# Mutating a minibinder against peptidoglycan-associated protein

The target is bacterial peptidoglycan-associated protein.

Target sequence: MTTTSEKDRLAREQALIDESARQEKFRREEEGRLAGVSERTGADTRISQRAFMSEDVYFSYDSAALSSNAQDALRRKAEWMQNHPNVSVIIEGHCDERGTNAYNMALGDRRAESAKAFLVNLGIPRSRMTTISYGEESPAVPSHNESAWARNRRAHFVTE

Starting binder: MSRLEIRAIIRFFKKKTGGKFYIRDPEDRFREELKRLFPDASEEDVREALRELRRYIERLRSQ

Every structure and effect described here comes from computational prediction rather than measurement.

## Step 1

Problem: The starting binder is our first reference. What does E5L/R36L/L37I, spanning its first two helices, do?

Solution: Predicted binding is reduced. Binder R36 loses its salt bridge to target E137, and position 37 goes from resting against target I132 to grazing it. Position 5 stays peripheral. Either loss could explain the decline.

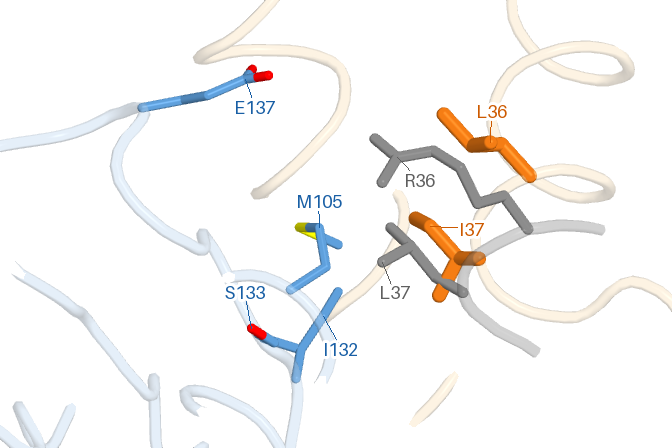
L37I/R36L near target M105, I132 and E137, with old side chains gray, new ones orange and target residues blue. Each close-up shows one of several predicted models, with close polar atoms joined by dashes; the text counts only contacts that most of the models share.

## Step 2

Problem: How does L4F/E5R/F12V/L37I fare?

Solution: Computed binding goes down sharply, with no reliable placement of the binder. In the reference's first helix, L4 nestles among target S88, V89, I90, M129, T130 and E160, while F12 covers target I132 and Y134. Enlarging one and shrinking the other may spoil both fits.

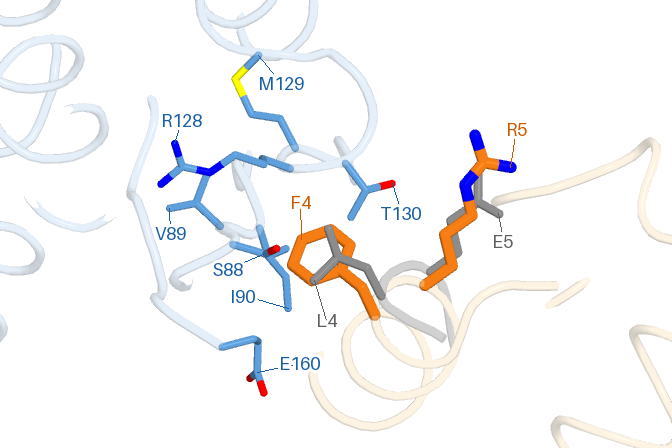
L4F/E5R overlaid on the reference pose, near target S88, V89 and T130.

## Step 3

Problem: What follows from L4F/I9R in helix 1 with R36W in helix 2?

Solution: The predicted effect is strongly negative, and the binding geometry is uncertain. Besides enlarging L4, the mutations add a charge where binder I9 brushed target I132 and remove the arginine paired with target E137. Their separate costs are unknown.

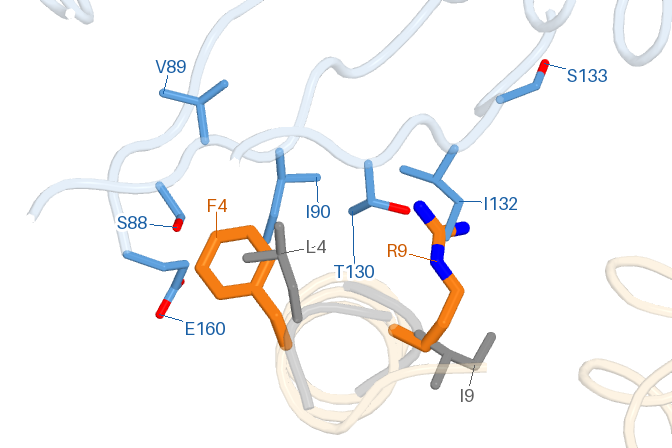
L4F/I9R overlaid on the reference pose, near target V89, T130 and I132.

## Step 4

Problem: What happens with R7K/A8L/F12W/L37A?

Solution: This set is expected to reduce affinity greatly, and no dependable complex emerges. In helix 1 of the reference, little A8 sits against target I90 and I132, where leucine may not fit. Tryptophan adds bulk nearby, while L37A trims another side chain that met target I132.

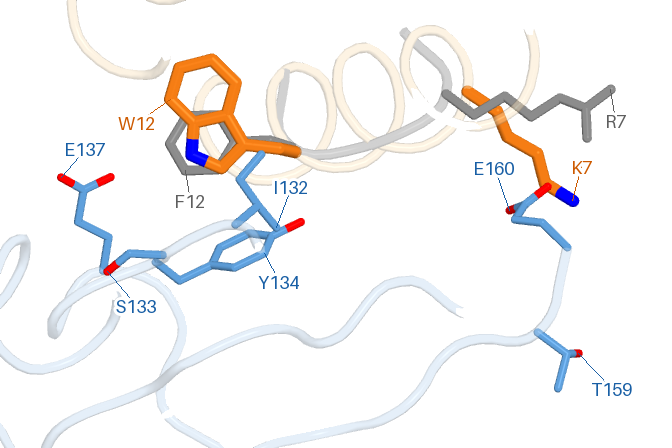
F12W/R7K overlaid on the reference pose, near target I132, Y134 and E160.

## Step 5

Problem: Both mutations in P26A/L37H lie in helix 2. What is their effect?

Solution: Predicted binding is improved, making this the new reference. Binder H37 keeps leucine's contact with target I132 and also reaches M105, perhaps because its flat ring can lie against both. Position 26 stays off the interface, though alanine could contribute by favoring the helix.

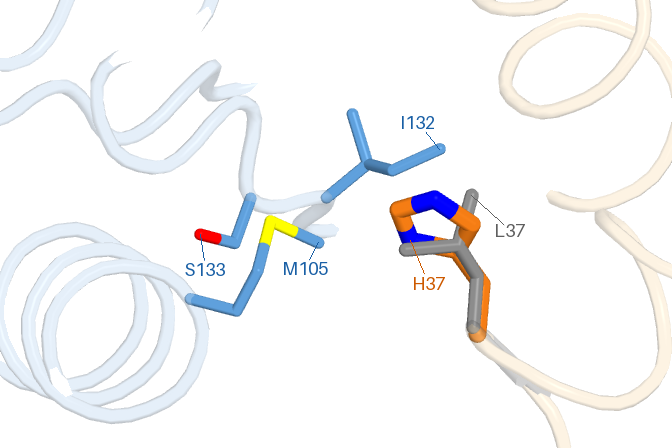
L37H beside target M105, I132 and S133.

## Step 6

Problem: How does the binder respond to L4E/I9A in helix 1?

Solution: Computed binding falls steeply, leaving no trustworthy pose. Glutamate brings a charge to where binder L4 met target V89, M129 and the acidic E160, plausibly trading packing for repulsion. I9A shortens a residue that only skimmed target I132.

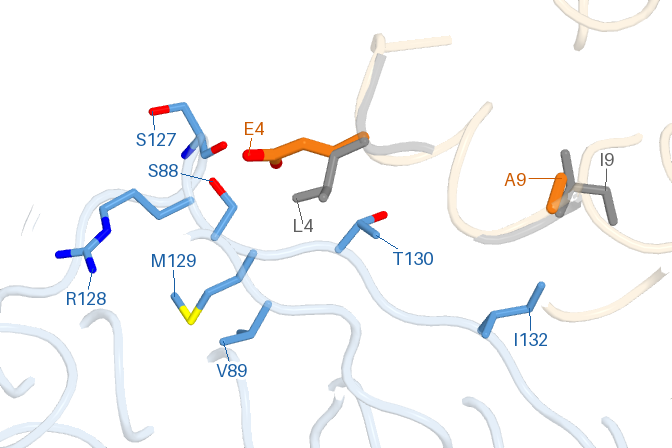
L4E/I9A overlaid on the reference pose, near target V89, M129 and I132.

## Step 7

Problem: What does A8N/F38L, in helix 1 and a loop, do?

Solution: Predicted binding is greatly reduced, and the new contacts cannot be trusted. Asparagine is larger and more polar than binder A8, so it probably suits the hydrophobic target I90 and I132 poorly. Binder F38 only grazed target T131, but may also matter.

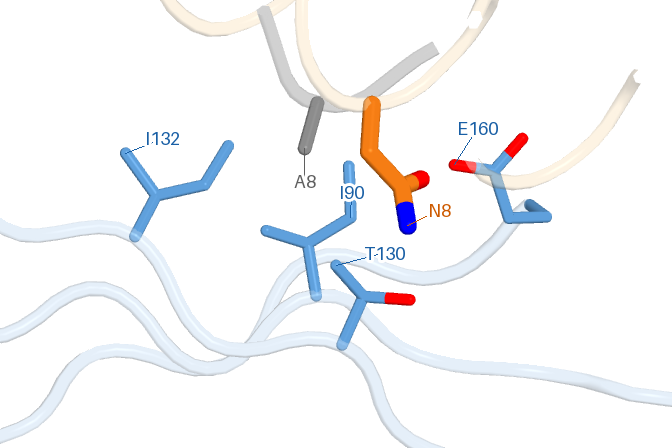
A8N beside target I90, T130 and I132.

## Step 8

Problem: What would you expect from L4Q/E5V/R7H/F38Y?

Solution: The predicted effect is heavily negative, with no settled pose. Binder position 4 turns polar, and a mostly neutral histidine replaces R7, which formed a salt bridge with target E160. Both could loosen helix 1's hold.

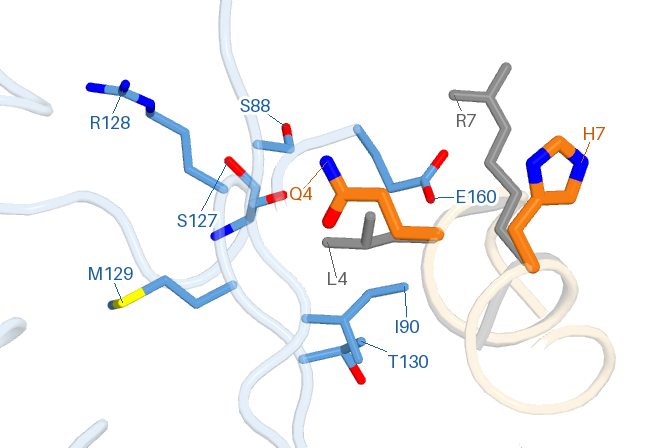
L4Q/R7H overlaid on the reference pose, near target S88, M129 and E160.

## Step 9

Problem: How does R7Y/R11K/F12W/R36N compare with the reference?

Solution: Computed binding drops a long way, and the binder's position becomes unclear. Its R7, R11 and R36 had paired with target E160, E92 and E137, respectively. Removing two of those charges and shortening the third side chain may weaken the match to these glutamates, and W12 may add crowding.

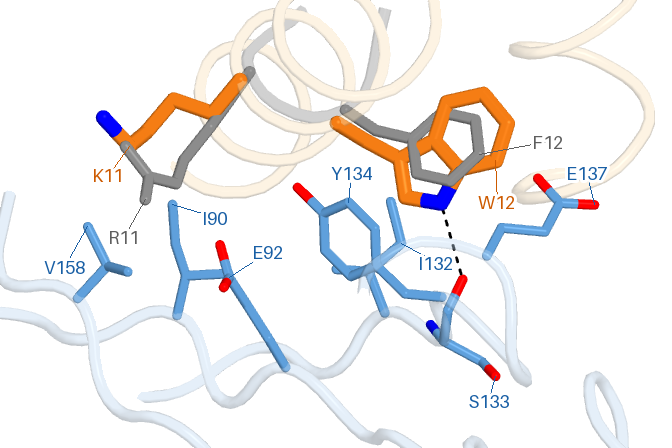
F12W/R11K near target E92, I132, Y134 and V158.

## Step 10

Problem: What comes of R3L/R7K/F12Y/R36F, across helices 1 and 2?

Solution: These mutations are expected to enhance affinity, and all carry forward. Binder Y12 still covers target I132 and Y134, and gains a hydrogen bond to E137, presumably through its hydroxyl. That may offset the salt bridge to E137 lost at binder position 36, where phenylalanine keeps the contact with target M105. Binder K7 preserves the pairing with target E160, and L3 makes no lasting contact.

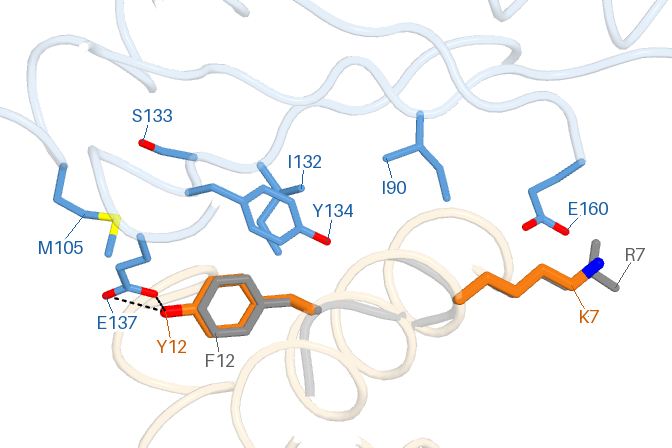
F12Y/R7K near target I132, Y134, E137 and E160.

## Step 11

Problem: What does I9L/Y12F/K16T, all in helix 1, change?

Solution: Computed binding goes down. Target E137 loses both its hydrogen bond from binder Y12 and its salt bridge with K16. Binder F12 keeps the ring packing and makes a backbone hydrogen bond to target Y134, which T16 also touches, but these apparently do not compensate.

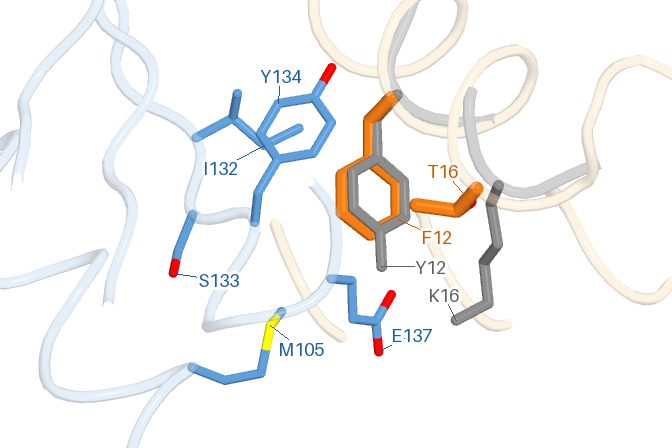
Y12F/K16T near target I132, Y134 and E137.

## Step 12

Problem: F21L/I23L/S62A alters a loop and helix 3. What is the result?

Solution: The predicted effect is positive, and this becomes the reference. None of these positions steadily touches the target before or after, so their contacts do not explain the gain.

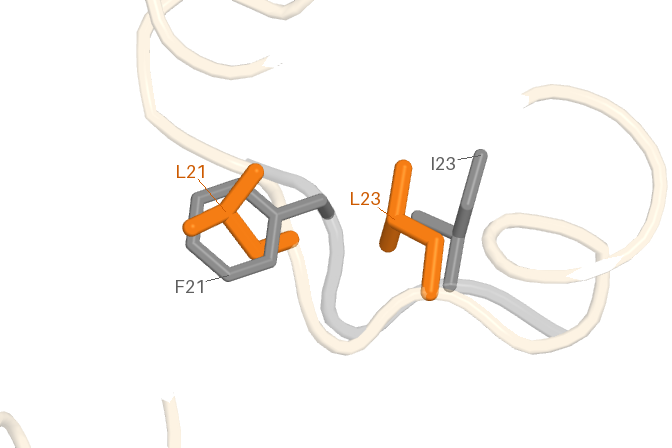
F21L/I23L in the binder, with no target residue near enough to draw.

## Step 13

Problem: How does I9L/D28E/R61L, one mutation per helix, fare?

Solution: Predicted binding is essentially unchanged, so the reference stays. Binder L9 brushes target I132 as isoleucine did, and positions 28 and 61 remain off the interface. Binder H37 loses its contact with target M105 at no evident net cost.

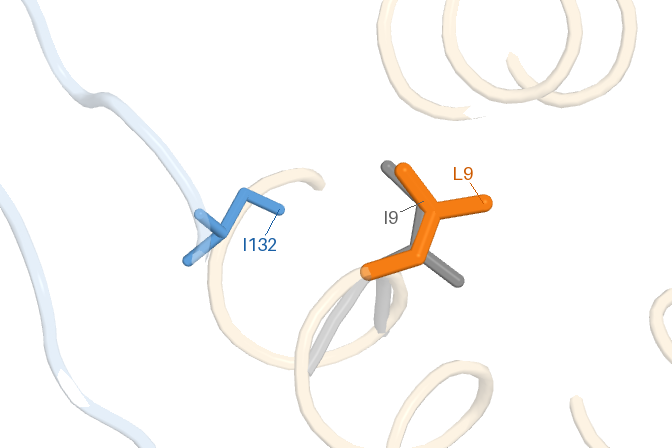
I9L beside target I132.

## Step 14

Problem: What happens with K7R/Y12E/F36W?

Solution: Affinity is expected to fall greatly, and no convincing pose remains. Arginine was tolerated at position 7 earlier, so Y12E is a likelier cause: it removes the ring lying on target I132 and Y134 and puts a negative charge near target E137. The bulkier binder W36 may contribute.

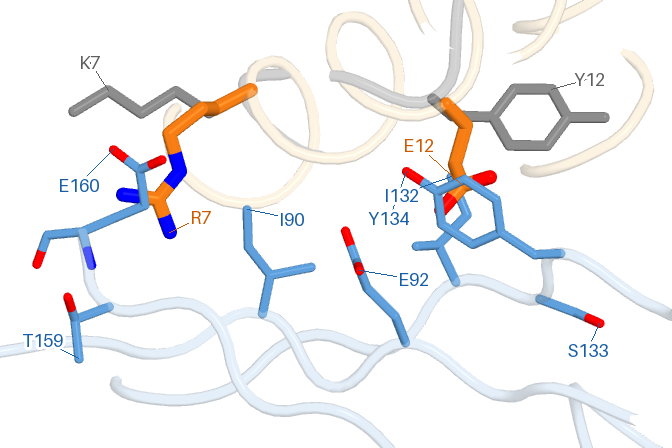
Y12E/K7R overlaid on the reference pose, near target I132, Y134 and E160.

## Step 15

Problem: L4F/A8L enlarges two hydrophobic residues on one face of helix 1. What follows?

Solution: Computed binding goes far down, without a reliable docking arrangement. Binder L4 and A8 already lie against the target's strands, so extra bulk may push the helix away.

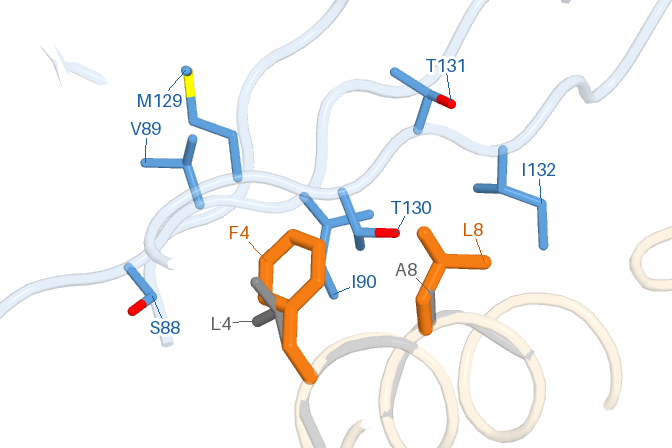
L4F/A8L overlaid on the reference pose, near target V89, I90 and I132.

## Step 16

Problem: What about L4F/K16T, toward opposite ends of helix 1?

Solution: Predicted binding is severely reduced, and the pose is unresolved. Threonine cannot keep binder K16's salt bridge to target E137. Yet K16T accompanied a smaller decline in step 11, which suggests, without proving, that L4F does much of the harm.

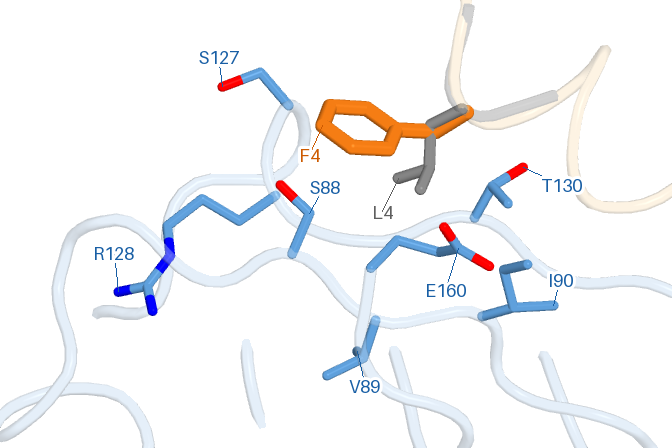
L4F overlaid on the reference pose, near target S88, V89 and T130.

## Step 17

Problem: What is the effect of L4F/K7E/R11Y/F38L?

Solution: The predicted effect is strongly negative, with no credible complex. Alongside the larger residue at position 4, K7E reverses the charge facing target E160, and R11Y removes the one facing target E92. Crowding and lost attraction could both contribute.

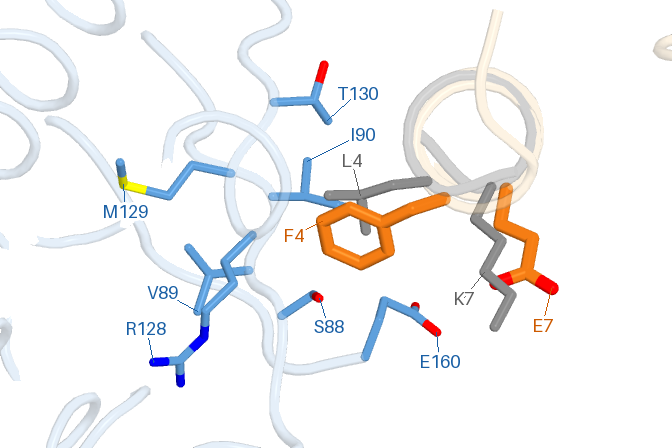
L4F/K7E overlaid on the reference pose, near target V89, M129 and E160.

## Step 18

Problem: What does S42T/R55K, in a loop and helix 3, do?

Solution: Computed binding stays about level, and the reference is kept. Both mutations preserve side-chain character at positions without steady target contact, which may be why little changes.

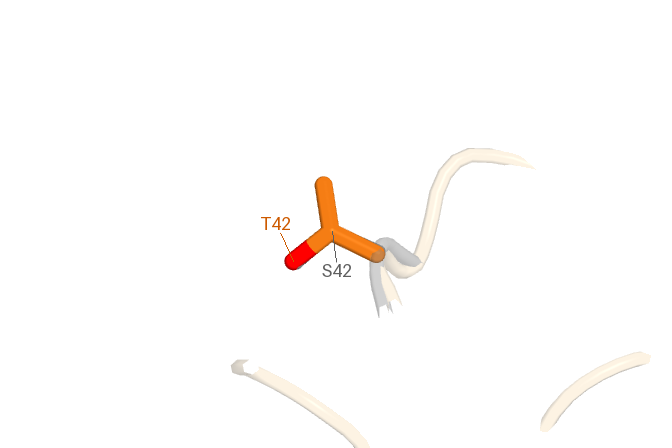
S42T in the binder, with no target residue near enough to draw.

## What this target wants from a binder

The best design comes from step 12 and carries R3L/R7K/F12Y/F21L/I23L/P26A/R36F/L37H/S62A. Its predicted binding is greatly improved over the start, and its interface is modelled with confidence.

Final binder: MSLLEIKAIIRYFKKKTGGKLYLRDAEDRFREELKFHFPDASEEDVREALRELRRYIERLRAQ

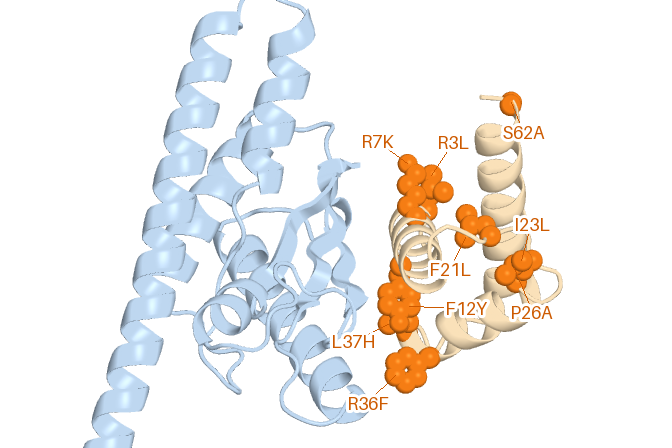
The whole final complex, with the target pale blue, the binder pale orange and side chains that differ from the start as orange spheres.

The predictions favor a first helix that fits closely against the target's strands, with leucine at binder position 4 and alanine at 8. They favor tyrosine at 12, which covers target I132 and Y134 and hydrogen-bonds to E137. Positive side chains at binder positions 7, 11 and 16 pair with target E160, E92 and E137, while binder K15 rests on target Y134. In helix 2, the favored rings of F36 and H37 meet target M105, with H37 also reaching target I132.

Because mutations always came in groups, these preferences are inferences. The predictions argue against bulkier or polar residues at binder positions 4 and 8, valine, glutamate or tryptophan at 12, and removing the positive charges at 7, 11 and 16.